# Side-chain preferences of a minibinder against a Xanthocytophaga response regulatory domain

The surface that the binder covers is built around a strand that begins with hydrophobic residues and ends with acidic ones. On one side, a helix presents a leucine and an arginine. On the other, an aspartate-bearing loop leads into a helix faced with isoleucine and tyrosine. This surface belongs to a response regulatory domain-containing protein from Xanthocytophaga, of which the sequence may represent a single domain.

Target sequence: MNLLLSLRIGALIPQYYQNSTLDLIRKEAKDLIIYDCDNHSDSIIISYAADLLEKSAKAAIIIEMEQEQEVAFPLGQLRLLFTKLIQHTTKILVFTVGTHPAANHILQALPATIQFHNLDNPKQVKQILSFLDRINEQ

Starting design, a minibinder of 63 residues: SEPERIFHANRLFRRLDRYRRIDGLSVEEAVALMRARRDLFSRYLSDEDIDAFLDEYERHVSA

Modelled complex:
């Protein structure tokens, strides 16, 4: 199975419980496993994400990091998931929007990441799907 | 299908998180509310799956 895992680091707001970009990707790739969580997510949500990552053949990881004023938003339980990313470097590709000091430190241990300005552009969605489609051809 | 099942399980867990973190409900209150509102997921998840996910959530978060 192939996984799209969406991670968000930001303030606690109701919009984090809806994700129109994932809805768009789901319409385009019906067989894709899609899961999301954020820095406020309870440990069970993170545990399911880690299990999906472990079981996946290939995974695209989207990390959206909200700009903060003076103090970085806490990573919360996502820190545990980031350590799992490092253990699976050969099967993942990470796409980032924004920056975060602690996340960037961890992401520097990965062989490659792709930085997007935003995810509003359909071309960026197609780039993510193109990575996953090449994996599905096995 | 498994992709649909996983997608809706994720939505169920995140609605429970919303009940707790935005609406201020306890774990027990959030789970009880979701059991009362199983109609929100019954088109997508079996009753057995809904009950199993709710039991797991409550057990995991309360531990």
């Amino acid at each position: 199975m192939n996984l799209l895992l969406s991670l968000r680091i930001g303030a606690l707001i109701p919009q984090y419980y809806q994700n129109s970009t994932l809805d768009l990707i789901r319409k385009e790739a019906k067989d894709l496993i899609i899961y999301d969580c954020d820095n406020h997510s309870d440990s069970i949500i993170i545990s399911y994400a880690a299990d999906l990552l472990e079981k996946s053949a290939k995974a695209a990881i989207i990390i959206e990091m909200e700009q903060e004023q003076e103090v970085a938003f806490p990573l919360g339980q996502l820190r545990l998931l980031f350590t799992k990313l490092i253990q699976h470097t050969t099967k993942i590709l990470v796409f980032t929007v924004g920056t975060h000091p602690a996340a960037n430190h961890i992401l520097q241990a990965l062989p490659a990441t792709i930085q997007f300005h935003n995810l509003d552009n359909p071309k960026q969605v197609k780039q993510i799907l193109s990575f996953l489609d090449r994996i599905n051809e096995q | 299908s498994e992709p649909e099942r996983i997608f809706h399980a994720n939505r169920l867990f995140r609605r429970l998180d919303r009940y707790r973190r935005i609406d201020g409900l306890s774990v027990e209150e959030a789970v009880a509310l979701m059991r009362a509102r199983r109609d929100l997921f019954s088109r997508y998840l079996s009753d057995e799956d809904i009950d199993a996910f709710l039991d797991e959530y409550e057990r995991h978060v309360s531990a």

Every structure and every effect on binding described here is a computational prediction, not a measurement.

Helix 1 of the binder supplies most of the starting interface, running from target Ile33 past the acidic Asp36, Asp38 and Asp42. Helix 3 rests against target Ile44. Each step introduces a pair of substitutions into the current lead, initially the starting design, and is judged against it.

## The hydrophobic patch and its borders

The first step combines Ile6Met with Phe13Ile. Binder Ile6 lies against target Ile33 and Leu52, while Phe13 covers target Ile44, Ile45 and Tyr48. The variant scores far below the current lead and has no reliable predicted pose. Both replacements are hydrophobic, which suggests that shape matters at one or both sites.

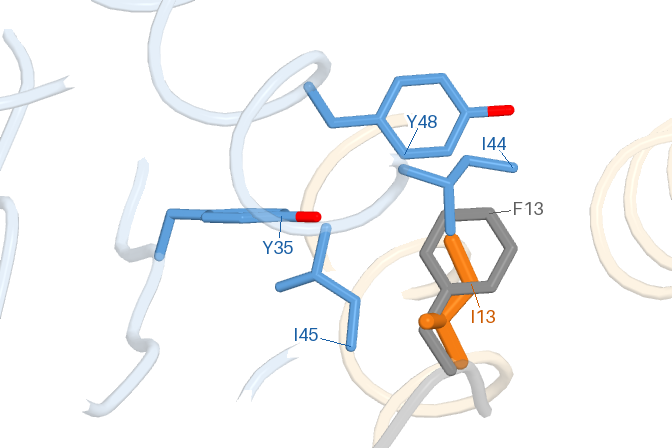
Phe13Ile beside target Ile44, Ile45 and Tyr48, with the old side chain gray, the new one orange and target residues blue. Throughout, dashed lines are the polar contacts of just the one model drawn; only those that persist from model to model count as bonds in the text.

Phe13Ile next appears with Arg18Lys, at a position that touches target Tyr17. This pair scores below the lead. Lys18 preserves the tyrosine contact, but Ile13 reaches only target Ile45, and binder Asp17 loses its hydrogen bond to the backbone of target Asp42. A short, branched side chain probably covers this patch less well than a ring.

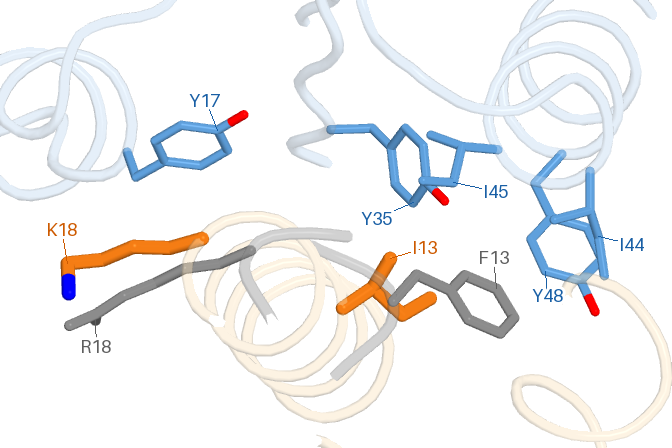
Phe13Ile and Arg18Lys with target Tyr17, Ile44, Ile45 and Tyr48.

Pro3Arg and Asn10Met alter residues along the target strand. Pro3 rests on target Asp31 and Ile33, and Asn10 meets target Tyr35 while hydrogen bonding to the Asp36 backbone. The result scores far below the lead, and its placement is uncertain. Methionine cannot reproduce the amide's hydrogen bond, although removing proline near the start of the helix may also contribute.

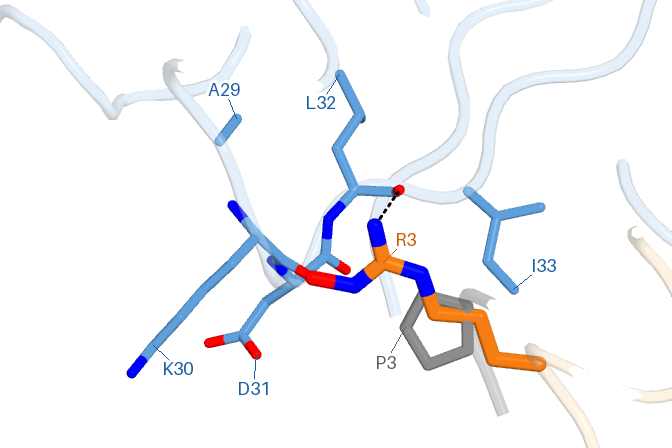
Pro3Arg near target Asp31, Leu32 and Ile33.

Phe13Tyr adds a hydroxyl to the ring on the hydrophobic patch, while Arg21Ala removes a side chain that touches target Leu12, hydrogen bonds to the His40 backbone and pairs with Asp42. The variant scores about level with the lead, which is retained. Tyr13 still covers target Ile44 and Ile45, though not Tyr48, and Ala21 only grazes target Leu12. Arg21 thus seems dispensable here, unless the two effects offset each other.

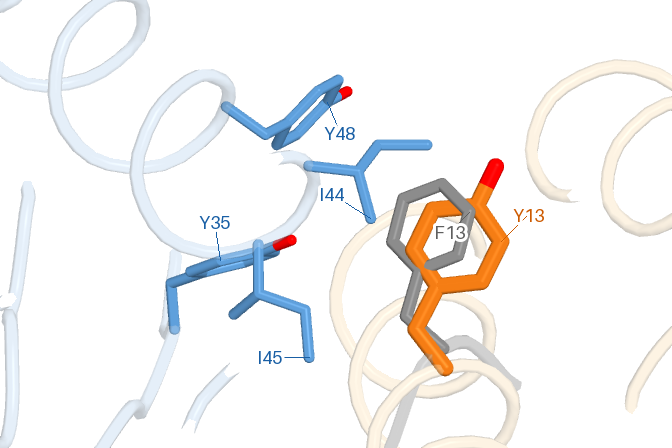
Phe13Tyr among target Tyr35, Ile44, Ile45 and Tyr48.

In the next step, Arg18Glu reverses a charge beside target Tyr17, and Phe53Val shrinks a helix 3 residue in marginal contact with target Tyr48. Together they score far below the lead, with no dependable pose. Glutamate may be repelled by the acidic surface, or the phenylalanine may be needed to support the binder's own fold.

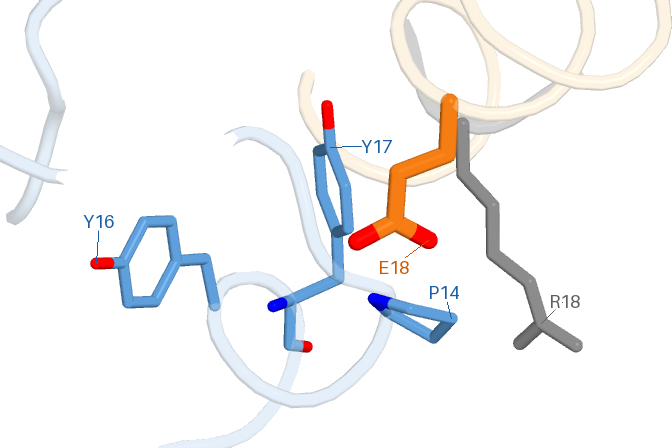
Arg18Glu shown with target Pro14, Tyr16 and Tyr17.

## The flanking helices and the acidic loop

Glu4Lys replaces the salt-bridge partner of target Arg26, and Tyr57Val replaces a ring lying on target Ile44. This design scores far below the lead and cannot be placed with confidence. Lysine would face a like charge and valine has much less reach than tyrosine, so either could be responsible.

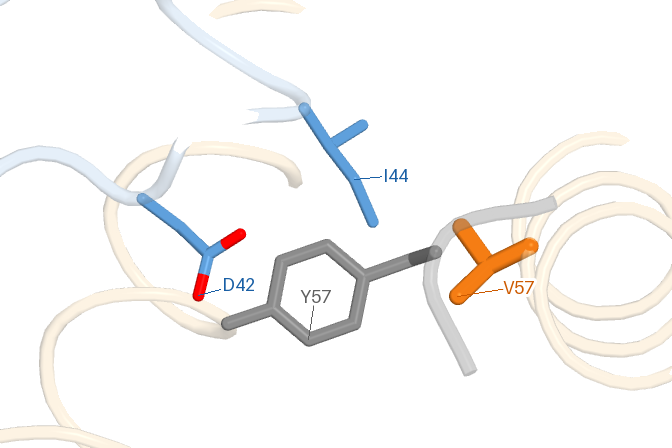
Tyr57Val next to target Asp42 and Ile44.

Phe7Trp enlarges the ring that sits against target Arg26 and Ile34, and Val61Glu changes a residue that only brushes target Asp42. The variant scores above the starting design and becomes the current lead. Trp7 keeps the old contacts and extends to target Leu22. Glu61 hydrogen bonds to target Ser43 and to the backbone of Ser43 and Ile44. Exposed amides at the beginning of a helix suit a carboxylate, which may outweigh the nearby charge of target Asp42. The two contributions cannot be separated.

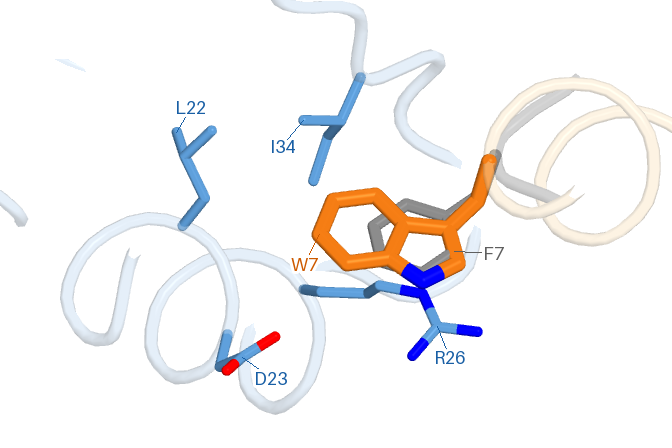
Phe7Trp with target Leu22, Asp23, Arg26 and Ile34.

On this background, Arg20Lys and Arg21Gln replace arginines that form salt bridges with target Asp42; Arg21 also contacts target Leu12 and the His40 backbone. The pair scores far below the lead and yields no trustworthy pose. Because alanine at position 21 is tolerated in an earlier step, the likelier cause is the change at 20 or the loss of both arginines together.

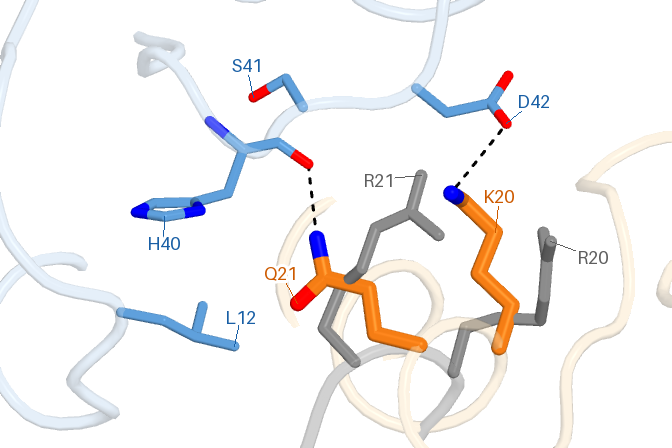
Arg20Lys and Arg21Gln near target Leu12, His40 and Asp42.

Arg14Lys and Glu61Asp both conserve charge. Arg14 pairs with target Asp36 and Asp38 and lies against Tyr17, while Glu61 caps the target helix at Ser43 and Ile44. The outcome is a design that scores below the lead. Lys14 keeps target Asp36 but loses Asp38, and Asp61 makes no lasting contact. Reach and geometry therefore appear to matter in addition to charge.

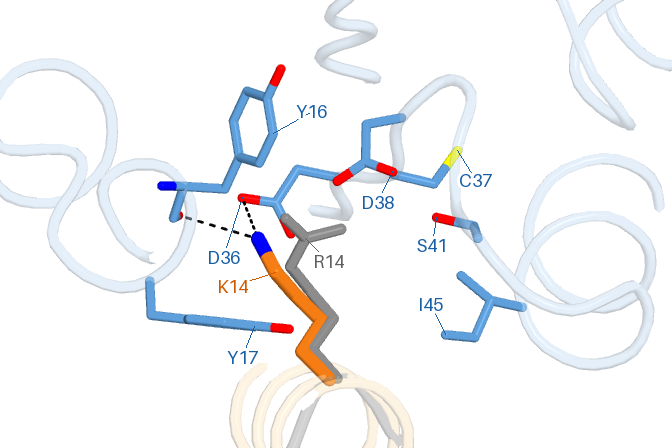
Arg14Lys beside target Tyr16, Tyr17, Asp36 and Asp38.

Phe13Trp places a larger ring over target Ile44, Ile45 and Tyr48. It comes with Asp17Ser, which removes a carboxylate that touches target Ile45 and sits close to Asp38 and Asp42. Scoring above the current lead, this variant takes its place. Trp13 covers the same residues as phenylalanine, and Ser17 contacts the loop only lightly. Broader hydrophobic coverage and relief of charge repulsion are both plausible explanations.

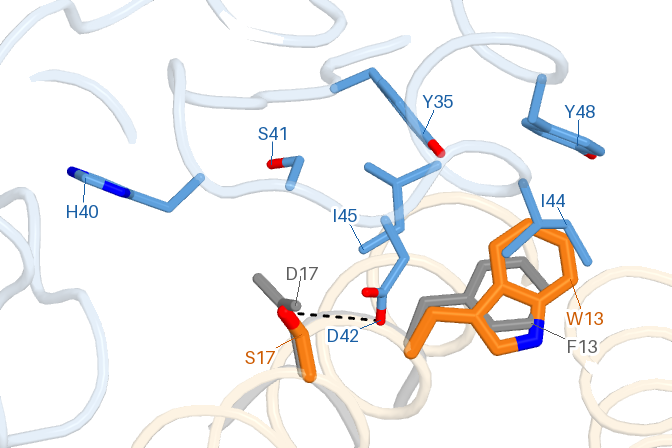
Phe13Trp and Asp17Ser with target Asp42, Ile44, Ile45 and Tyr48.

Glu56Leu and Tyr57Leu alter neighbours in helix 3 that both touch target Ile44, with Tyr57 also hydrogen bonding to target Asp42. They score far below the lead, leaving the complex without a well-defined pose. Leucine offers no polar group, and this rim of the interface may need more than aliphatic packing.

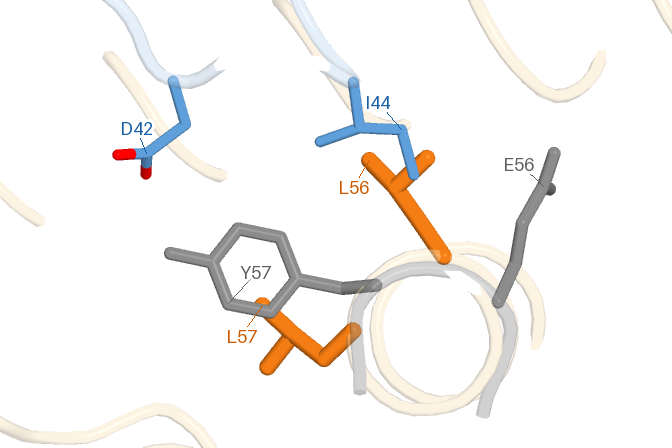
Glu56Leu and Tyr57Leu beside target Asp42 and Ile44.

Ser17Arg lengthens the small residue facing the acidic loop, while Tyr57Met removes the ring against target Asp42 and Ile44. This combination scores far below the lead. Arg17 gains a salt bridge to target Asp38 and touches Leu12, but Met57 scarcely reaches the target. Binder Trp13 also loses target Tyr48, and Arg14 loses some contact with target Asp36. The new ion pair apparently fails to compensate for the disturbed packing.

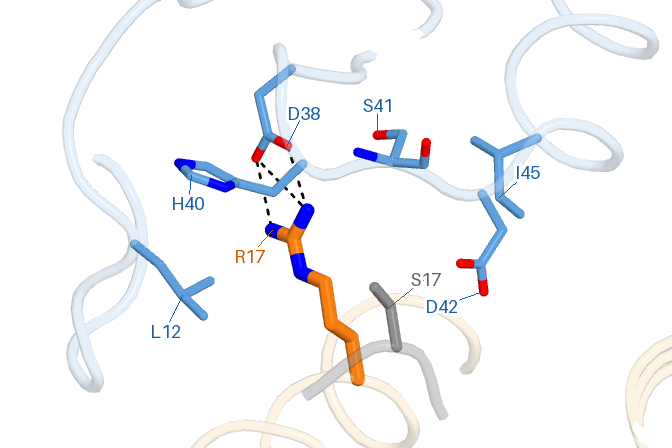
Ser17Arg near target Leu12, Asp38, His40 and Asp42.

## The edges of the interface

Glu4Leu removes the salt bridge to target Arg26, and Ile22Val trims a residue resting on target Leu12 and Pro14. The variant scores roughly alongside the lead and is not carried forward. Leu4 now lies against target Arg26, and Val22 retains the isoleucine's partners. Packing may stand in for the ion pair at position 4.

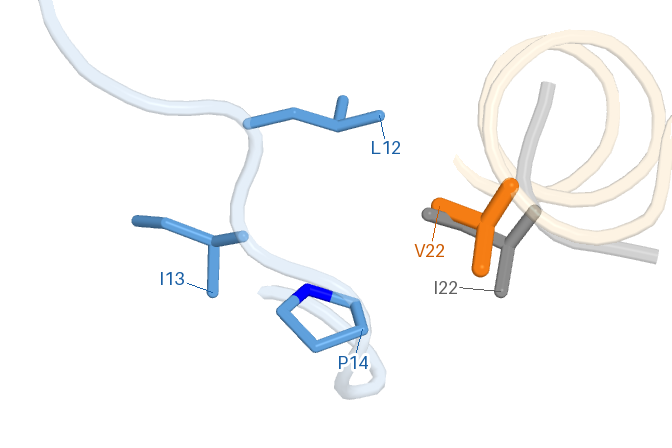
Ile22Val with target Leu12, Ile13 and Pro14.

Glu2Met changes a residue that merely skims target Ile33, and Ala9Gly one with no persistent target contact. The pair scores above the lead, and both substitutions are kept. Neither new residue engages the target more than its predecessor. Elsewhere, binder Ile6, Arg11 and Ile22 gain contacts with target Tyr35, Tyr17 and Ile13, respectively. Helix 1 may settle differently, but direct contacts do not explain the gain.

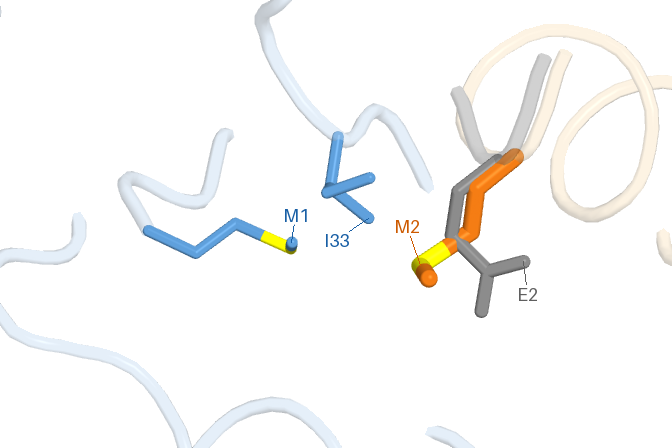
Glu2Met near target Met1 and Ile33.

Tyr57Phe deletes the hydroxyl that bonds to target Asp42, and Glu61Ala the carboxylate that bonds to target Ser43 and Ile44. Their design scores below the lead. Phe57 preserves the ring's packing, whereas Ala61 has no stable partner. With that packing intact, the missing hydrogen bonds are the probable cost.

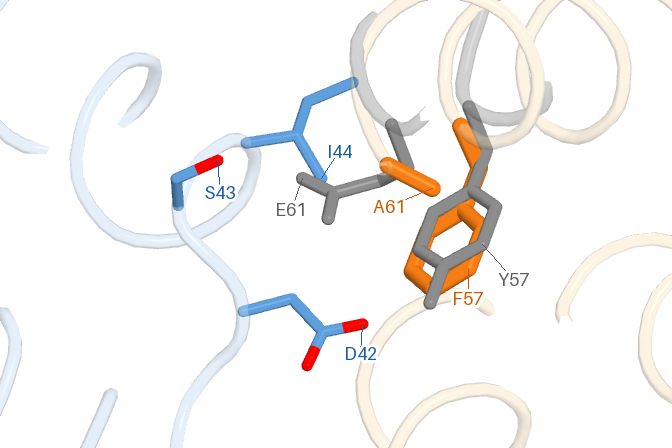
Tyr57Phe and Glu61Ala beside target Asp42, Ser43 and Ile44.

## The central strand and its aspartates

Trp7Phe restores the smaller ring at the site formed by target Leu22, Arg26 and Ile34. Its partner, Arg11Trp, replaces a residue that touches target Tyr17 and pairs with Asp36. The variant scores far below the lead, and no reliable pose emerges. Since Phe7 is compatible with a defined pose in the starting design, suspicion falls mainly on the lost charge or added bulk at 11.

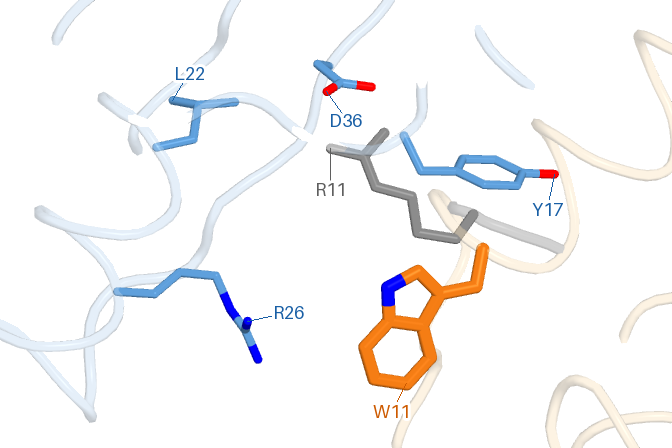
Arg11Trp shown with target Tyr17, Leu22, Arg26 and Asp36.

Arg14Asp reverses the charge facing target Asp36 and Asp38, and Glu61Tyr replaces the cap at target Ser43 and Ile44. This pair scores far below the lead. Asp14 hydrogen bonds to target Ser41 but sits near the like charge of Asp38, while Tyr61 bonds to target Asp42 instead of the helix backbone. The binder shifts, and its Pro3 and Ile6 lose contacts, probably because both polar anchors have been disturbed.

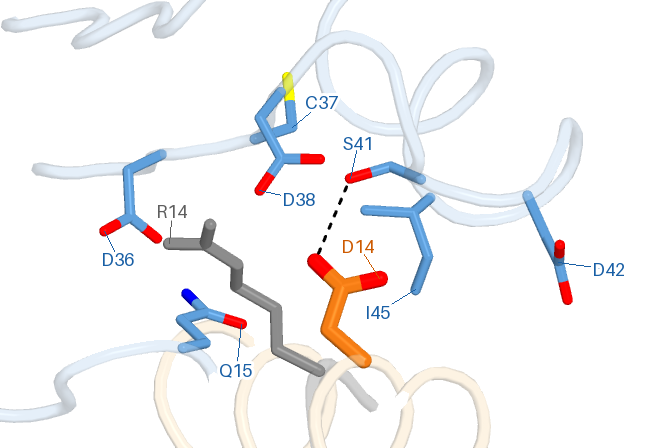
Arg14Asp among target Asp36, Asp38, Ser41 and Ile45.

Pro3Leu alters the contact with target Asp31 and Ile33, while Arg14Glu puts a longer acid in place of the partner of target Asp36 and Asp38. The design scores far below the lead, with its position on the target unresolved. Repulsion at 14 would fit the aspartate result, though the loss of proline may add to it.

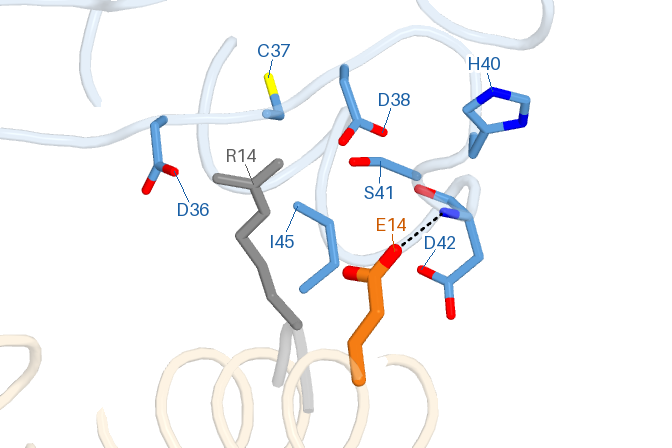
Arg14Glu near target Asp36, Asp38 and Asp42.

Ile6Val shortens a residue nestled among target Ile33, Tyr35, Tyr48 and Leu52, and Arg11Tyr replaces the arginine against target Tyr17 and Asp36. Together they score far below the lead and give no credible pose. An aromatic residue at 11 again forfeits the salt bridge, a likely penalty, and valine may underfill its site.

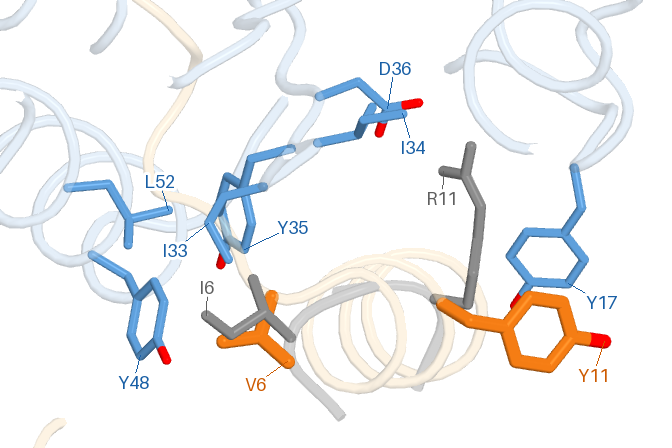
Ile6Val and Arg11Tyr with target Tyr17, Ile33, Tyr35, Asp36 and Leu52.

## The interface as a whole

The best design carries Glu2Met, Phe7Trp, Ala9Gly, Phe13Trp, Asp17Ser and Val61Glu. It scores far above the starting design, and its interface is predicted with confidence.

Final sequence: SMPERIWHGNRLWRRLSRYRRIDGLSVEEAVALMRARRDLFSRYLSDEDIDAFLDEYERHESA

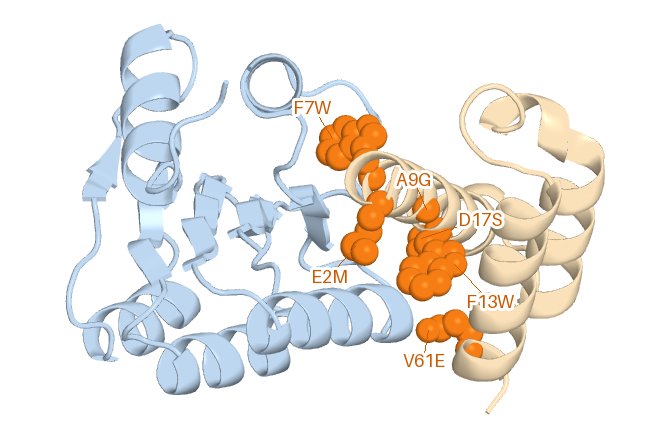
The final complex, with the target pale blue, the binder pale orange and side chains that differ from the start as orange spheres.

Because substitutions come in pairs, preferences at single positions remain inferences. The predictions favor large aromatic residues at binder positions 7 and 13, with tryptophan against target Leu22, Arg26 and Ile34 and again over Ile44, Ile45 and Tyr48. Along the strand, they favor keeping binder Pro3, Ile6 and the hydrogen-bonding Asn10. The target's aspartates are best met by arginines at 11, 14 and 20, with a small neutral residue at 17. In helix 3, the preferred residues are tyrosine at 57 and a glutamate at 61, long enough to cap the target helix.

Binder positions 4, 21 and 22 appear to allow some variation. The changes to avoid, according to the predictions, are acids at 14 or 18, aromatics at 11, isoleucine at 13, non-aromatic residues at 57, and shorter side chains at the polar anchors, even when their charge is preserved.